Q: The target is a MORN repeat protein from Chitinophagaceae: MYKWVFIFSFIFFESFVYSGSFVHRLCQSNEELLYSFTLNRSRKSVCLCKEKEGAYLVYRFGTPDKIELQYPEKPDHTSWRSFIFYGEKRFGGKANAGFGDYWLSFENKHVRYRVYETWNDEDGSTAIGVEVTSNGKRIFLKGDTNSKEGTLLRLDDEAKKMVNSADDEL

The starting minibinder is: DEEEHARRRREGLAEAIEILREIKREGEYLLNPDNPELVEQLEAVADKYGLTIFELVVDFLAAEAAMD

The predicted pose of the binder on its target:
């Protein structure tokens, strides 16, 4: 170990690249990032990517060096119907705080994954993450709100392409 | 190899199961503000066996359902 001083910047970056929690963007060059975050205390990111012309939506998890989960595995123009979408929001006014409750879900090998974004302006809270449901049990993997980029609200414009949450209940 | 992957999932869960139970006991969240080491430990098990945390979580939920 040495401090060179100074090395100037000896610190210059090797630790920086791997030392912090920061969001890895997992979208390809033909895709637009819609929503992403890292899981709390993790270096791995959840990313929701849309092909720029709107041909598909895809969920990715992992790091740029290793995509650990992609759904669907082969996105194409039919992939939008593999997602179930819910969104409800209220803008704040004089009498009421704003709030939102958004989620996007898919099922992979009989496991339900639900990516969520909720907020309440009354107390300034935000909650993001992934809910995993299997065999009648569920667990939440919370996201780091300081790492959030984008928003599920952008999916309001694409809602007609996806399964509506009310239809899924039927 | 699918058989090798299945073996890694069984062994990974066996090593991670008490970590996952502790996380679940503190709420419906994997992260526990009072014990951040649990997430680090879970990620270390996942890395050791070449798995994702989702794979460990899915197998855990199946194991919990089978107990009841």
């Amino acid at each position: 170990m040495y401090k060179w001083v100074f090395i100037f910047s000896f610190i210059f970056f090797e630790s920086f690249v791997y030392s912090g929690s920061f969001v890895h963007r997992l979208c390809q060059s033909n895709e637009e990032l819609l929503y992403s975050f890292t899981l709390n205390r993790s270096r791995k990111s959840v990313c929701l990517c849309k092909e720029k012309e709107g041909a598909y939506l895809v969920y990715r998890f992992g790091t740029p060096d290793k995509i650990e989960l992609q759904y669907p595995e082969k996105p194409d123009h039919t992939s939008w119907r593999s997602f179930i979408f819910y969104g409800e929001k209220r803008f704040g006014g004089k009498a009421n705080a704003g709030f939102g409750d958004y989620w996007l879900s898919f099922e992979n090998k009989h496991v339900r994954y639900r990516v969520y974004e909720t907020w309440n302006d009354e107390d300034g809270s935000t909650a993001i993450g992934v809910e995993v449901t299997s065999n009648g049990k569920r667990i939440f993997l919370k996201g780091d709100t300081n790492s959030k980029e984008g928003t599920l609200l952008r999916l309001d414009d694409e809602a007609k392409k996806m399964v509506n949450s009310a239809d899924d209940e039927l | 190899d699918e058989e090798e992957h299945a073996r890694r999932r069984r062994e990974g869960l066996a090593e991670a199961i008490e970590i996952l139970r502790e996380i679940k006991r503190e709420g419906e969240y994997l992260l526990n503000p009072d014990n951040p080491e649990l997430v680090e430990q879970l990620e270390a098990v996942a890395d050791k066996y070449g798995l994702t945390i989702f794979e460990l979580v899915v197998d855990f939920l199946a194991a919990e359902a089978a107990m009841d």

A: All structures and binding outcomes here are computed predictions, not measurements.

Q: Does swapping binder Asp47 to Gln and Leu61 to Thr outperform the starting design?

A: No, it is predicted to underperform. Leu61, in helix 3, lies against target Val132, Thr133, Ser134, Lys137, Arg138 and Ile139, while Asp47 in helix 2 only grazes target Lys44. The variant cannot be placed reliably. Smaller, polar threonine may cover leucine's patch poorly, though either swap could be responsible.

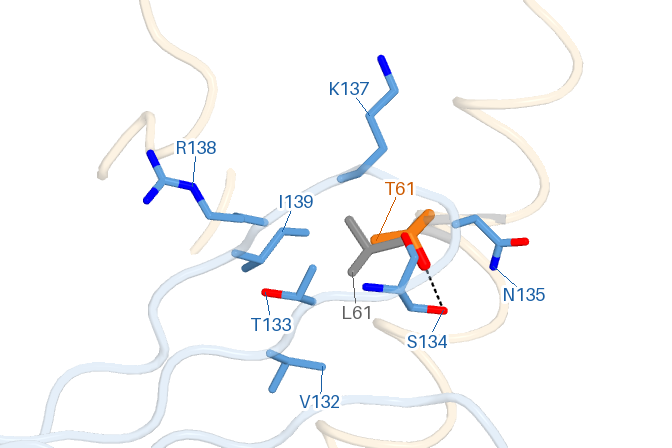
Binder Leu61 to Thr near target Val132 and Ile139, with the old side chain gray, the new one orange and target residues blue. Each close-up shows one of several predicted models, with close polar atoms joined by dashes; only those that persist from model to model count as bonds in the text.

Q: Is the variant with Thr52 to Lys and Leu61 to Tyr a stronger or weaker binder?

A: Far weaker, by prediction, with no dependable pose. The binder's loop residue Thr52 originally rests on target Glu68. Lysine might complement that acid, but any benefit could be outweighed by bulky tyrosine crowding leucine's site.

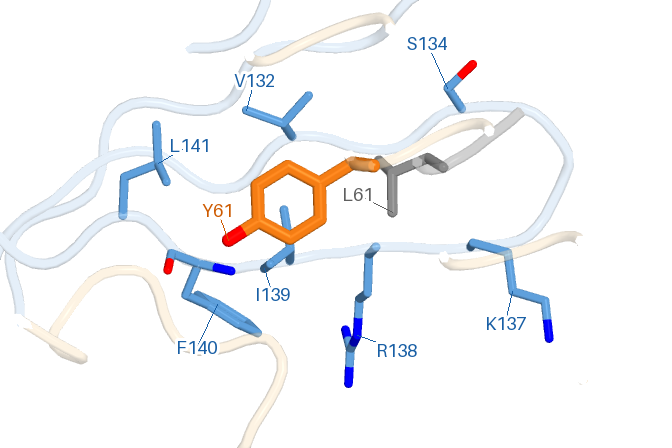
Binder Leu61 to Tyr, overlaid on the earlier pose, near target Val132 and Ile139.

Q: Is Leu61 to Ala alone an improvement or a regression?

A: A large predicted regression. No convincing complex forms, probably because alanine's methyl group cannot reach across target Val132 and Ile139 as leucine does.

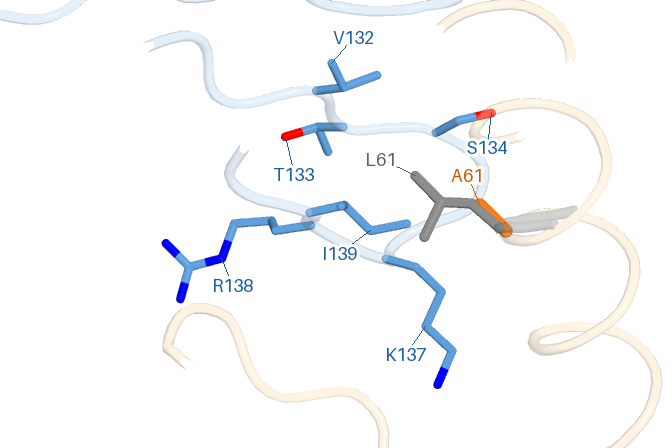
Binder Leu61 to Ala beside target Val132, Ser134 and Ile139.

Q: Does Leu51 to Gln with Leu61 to Gln outperform the incumbent?

A: No, its computed binding is much poorer, and its placement is uncertain. Binder Leu51, in a loop, has no consistent target contact to lose. At position 61, glutamine offers length, but its amide may suit the hydrophobic patch badly.

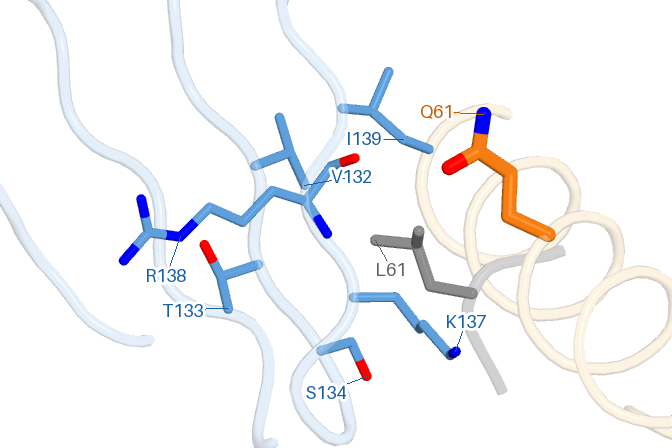
Binder Leu61 to Gln beside target Val132, Lys137 and Ile139.

Q: Does Ala65 to Arg make binding stronger or weaker?

A: Weaker, in the prediction. Ala65 in helix 3 sits against target Asn135. Arginine may be too large there, though no reliable pose shows where it goes.

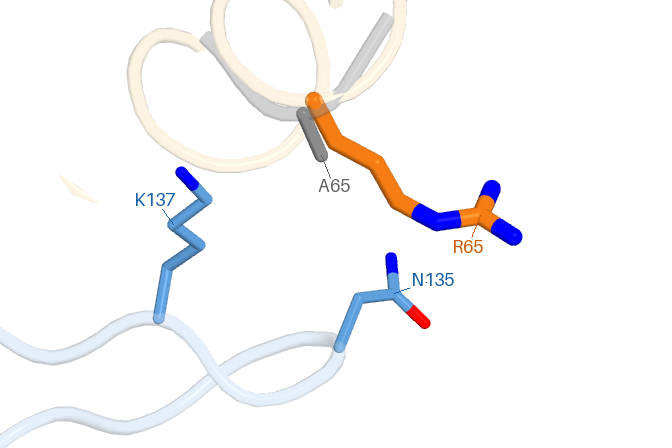
Binder Ala65 to Arg near target Asn135 and Lys137.

Q: Is Glu43 to Lys with Asp47 to Pro an improvement or a regression?

A: A steep predicted regression, leaving the new contacts unresolved. Glu43 in helix 2 originally touches and hydrogen-bonds to target Ser42. Lysine reverses its charge, and proline may disrupt the same helix.

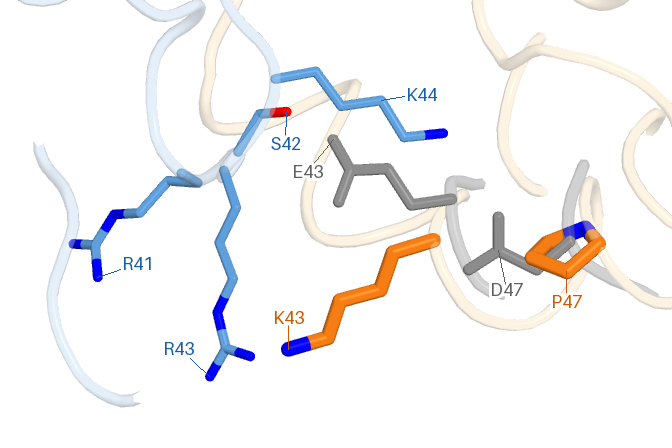
Binder Glu43 to Lys and Asp47 to Pro, overlaid on the earlier pose, near target Ser42 and Lys44.

Q: Does Ala65 to Gln outperform the incumbent?

A: No, it is expected to underperform. Alanine's close fit against target Asn135 gives way to glancing contact with Ser134, Asn135 and Lys137. The binder shifts: its Val57 reaches target Ile139 and its Glu64 pairs with target Lys137, but its Glu43 and Leu61 leave target Ser42 and Thr133, respectively. As with arginine, extra size may be the trouble.

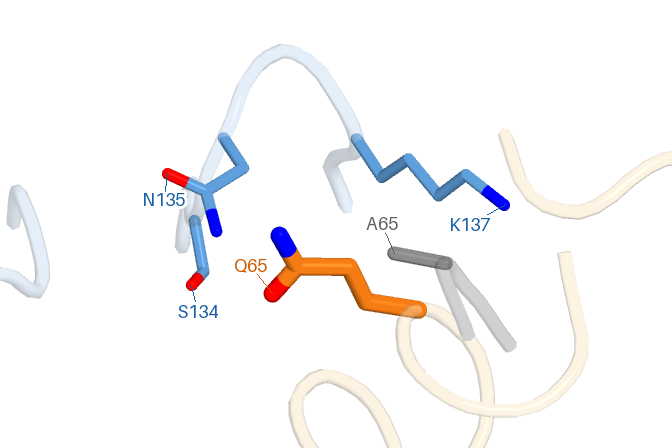
Binder Ala65 to Gln near target Ser134, Asn135 and Lys137.

Q: Is the Leu61 to Gly variant stronger or weaker?

A: Much weaker, as modelled, and without a settled pose. Glycine removes the side chain that covers target Val132 and Ile139, and may also loosen helix 3.

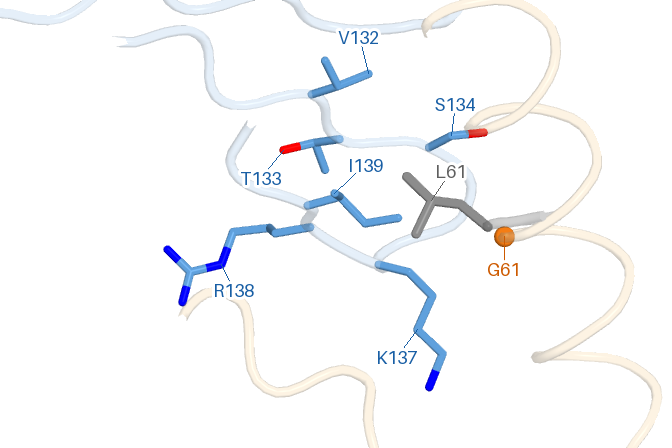
Binder Leu61 to Gly beside target Val132 and Ile139.

Q: Is Glu43 to Lys by itself an improvement or a regression?

A: A large predicted regression, even without the proline. No trustworthy pose emerges. Lysine cannot accept a hydrogen bond from target Ser42 as glutamate can, and nearby target Arg41 and Lys44 plausibly repel it.

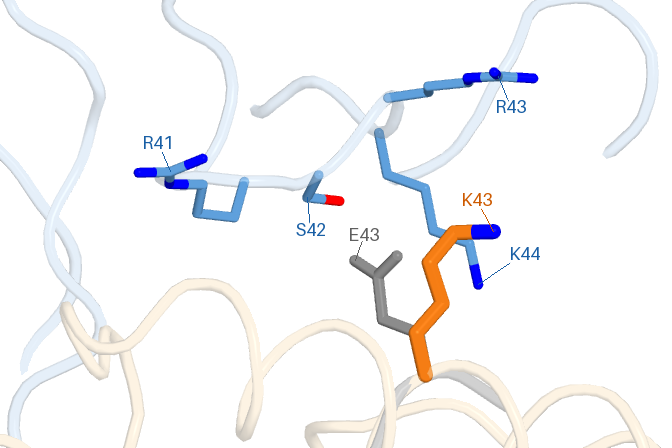
Binder Glu43 to Lys, overlaid on the earlier pose, near target Arg41, Ser42 and Lys44.

Q: Does Glu64 to Arg outperform the incumbent?

A: Yes, it is predicted to outperform the starting design, and becomes the incumbent. Glu64 in helix 3 only brushes target Lys137, whereas arginine lies against it despite their like charges. The pose shifts, bringing binder Pro33 against target Arg138 and into a backbone hydrogen bond with target Phe140. Binder Val39 meets target Ile139, while binder Glu43 loses target Ser42. The gain may come from this wider rearrangement.

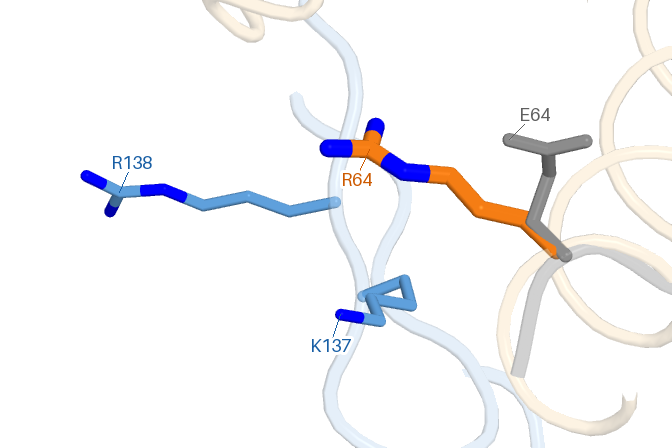
Binder Glu64 to Arg near target Lys137 and Arg138.

Q: Does adding Ile53 to Leu and Phe54 to Leu make binding stronger or weaker?

A: Stronger, by prediction, so both helix 3 swaps are kept. Position 53 moves from target Leu141 to Lys44. Position 54 keeps target Phe61 and Tyr113, trading Val130, Val132 and Leu141 for Leu69. Both leucines make backbone hydrogen bonds to target Glu68. Binder Asp34 also gains a salt bridge with target Lys142, and binder Val39 reaches target Leu141. Together, the leucines may seat the start of the helix better.

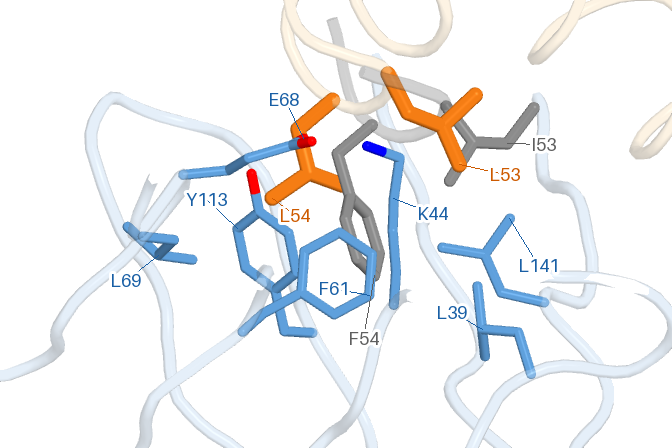
Binder Ile53 to Leu and Phe54 to Leu among target Lys44, Phe61, Glu68, Leu69 and Tyr113.

Q: Is Leu61 to His with Ala65 to Ile an improvement or a regression?

A: A severe computed regression, with no clear placement. Histidine brings a polar ring to leucine's patch around target Val132, and isoleucine adds branched bulk by target Asn135. Either could spoil the fit.

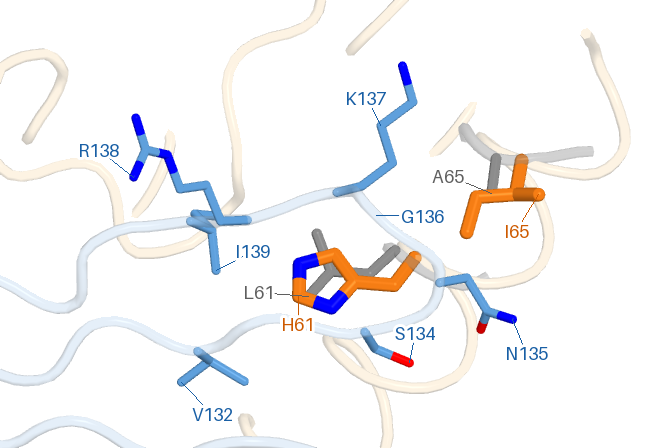
Binder Leu61 to His and Ala65 to Ile, overlaid on the earlier pose, near target Val132, Asn135 and Ile139.

Q: Does Val39 to Ile with Val57 to Ile outperform the incumbent?

A: No, they are predicted to perform alike, and the incumbent stays. In helix 2, Ile39 touches target Ile139 and Leu141 just as valine does. In helix 3, Ile57 exchanges firm contact with target Val132 for light contact with Val132, Ile139 and Leu141. The added carbons seem to contribute little.

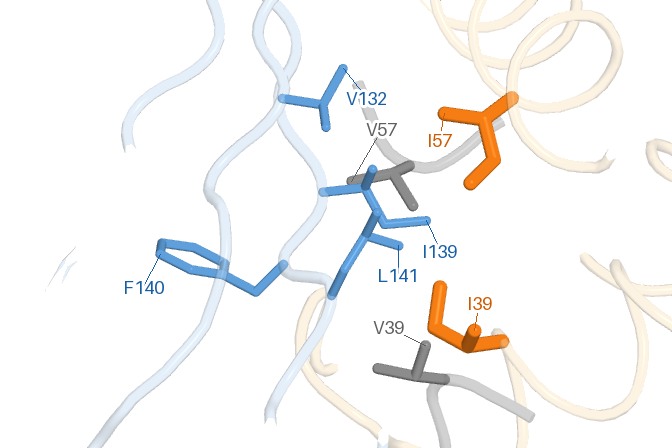
Binder Val39 to Ile and Val57 to Ile near target Val132, Ile139 and Leu141.

Q: Is Val39 to Ile with Ala62 to Glu stronger or weaker?

A: Neither: predicted binding is about on par, so the pair is dropped. Ile39 again keeps valine's partners. Ala62 in helix 3 skims target Asn135, while glutamate hydrogen-bonds to target Ser134. Losing the salt bridge between binder Asp34 and target Lys142 may offset that gain.

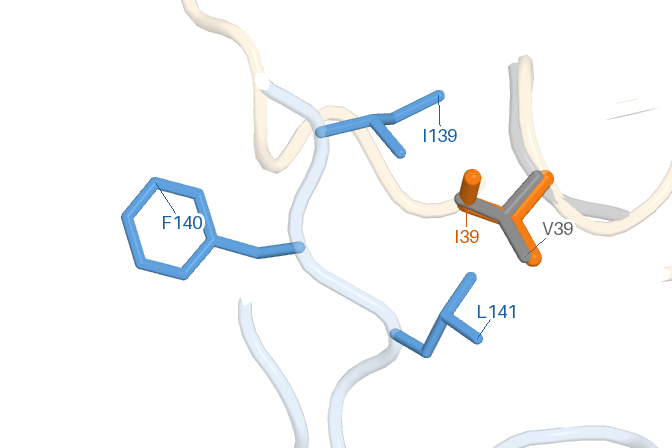
Binder Val39 to Ile beside target Ile139 and Leu141.

Q: Is Glu43 to Asn with Val57 to Phe an improvement or a regression?

A: A predicted regression. In the incumbent, Glu43 again hydrogen-bonds to target Ser42 and also forms a salt bridge with target Lys44, which the shorter asparagine hardly reaches. Position 57 switches from target Val132 to Leu141. The binder shifts, its Leu31 and Pro33 gaining target Ile139 while its Pro33 and Asp34 lose contacts with target Phe140 and Lys142. Phenylalanine's bulk may drive this, but the swaps are not separated.

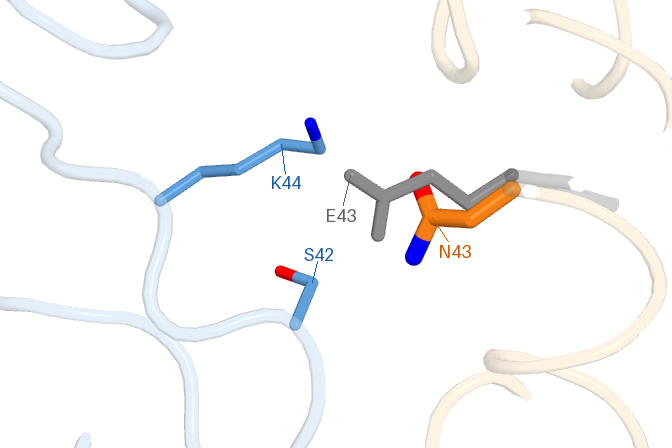
Binder Glu43 to Asn near target Ser42 and Lys44, with the old binder overlaid on the new pose.

Q: Does Glu43 to His with Val57 to Ile outperform the incumbent?

A: Yes, it outperforms in the prediction, and both swaps carry forward. His43 rests on target Lys44 without glutamate's salt bridge or hydrogen bond, and Ile57 settles on target Leu141 instead of Val132. Binder Val39 and Glu40 lose packing against target Leu141 and Arg41, respectively. These contacts do not readily explain the gain, and neither swap can be credited alone.

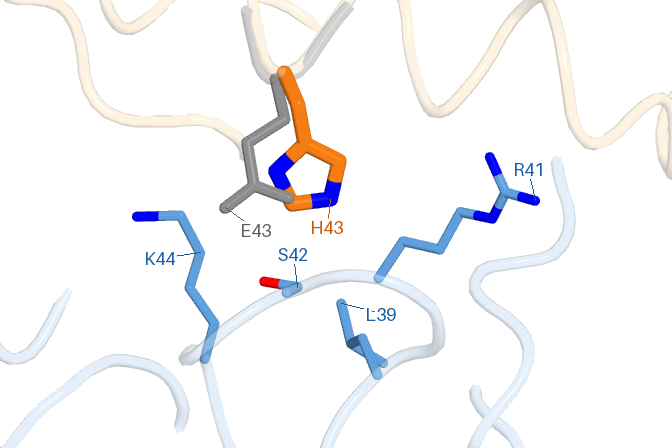
Binder Glu43 to His near target Arg41, Ser42 and Lys44.

Q: Is Gly12 to Ala with Leu54 to Gln stronger or weaker?

A: Weaker, as computed, so neither is kept. Position 12 in helix 1 has no lasting target contact either way. Gln54 retains target Phe61, Leu69 and the backbone bond to Glu68, and hydrogen-bonds to Tyr113. Despite added packing elsewhere, placing an amide among hydrophobic residues may cost more than it returns.

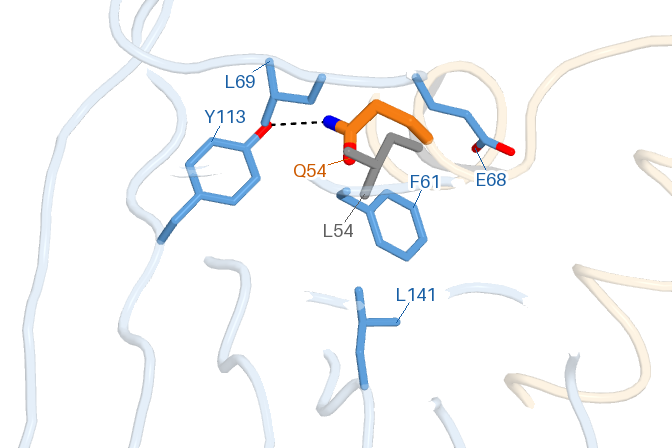
Binder Leu54 to Gln among target Phe61, Glu68, Leu69 and Tyr113.

Q: Which design comes out best?

A: The one combining Glu43 to His, Ile53 to Leu, Phe54 to Leu, Val57 to Ile and Glu64 to Arg, predicted to bind far better than the start: DEEEHARRRREGLAEAIEILREIKREGEYLLNPDNPELVEQLHAVADKYGLTLLELIVDFLAARAAMD

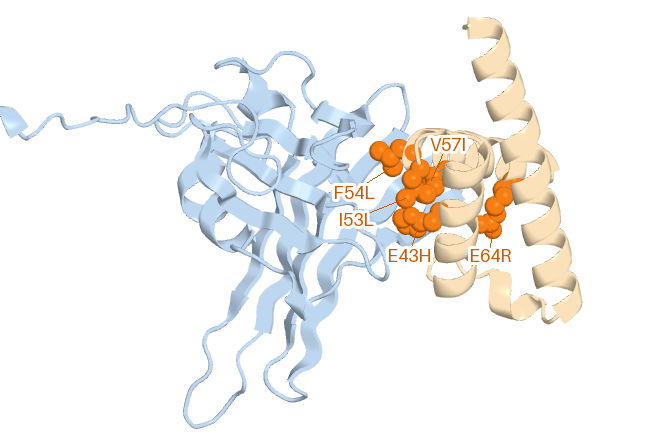
The final complex, with the target pale blue, the binder pale orange and side chains that differ from the start as orange spheres.

Q: What does this target want from a binder?

A: The predictions favor an aliphatic face on helix 3 against the target's strands: Leu61 on target Val132 and Ile139, Leu54 on target Phe61, Leu69 and Tyr113, Ile57 on target Leu141, and Val58 on target Val111. Small Ala65 fits beside target Asn135, and Arg64 is preferred to glutamate despite neighboring target Lys137.

Around that face, the favored design bonds its Leu53 and Leu54 backbone to target Glu68 and its Pro33 backbone to target Phe140. Its acidic Asp34, Glu40 and Asp68 pair with target Lys142, Arg41 and Lys137, and its His43 lies on target Lys44.

In the binder, the predictions disfavor shrinking Leu61, enlarging Ala65 and putting lysine at 43. Polar or aromatic replacements at 61, glutamine at 54, phenylalanine at 57 and proline at 47 also look unfavorable, though each appears only alongside another swap.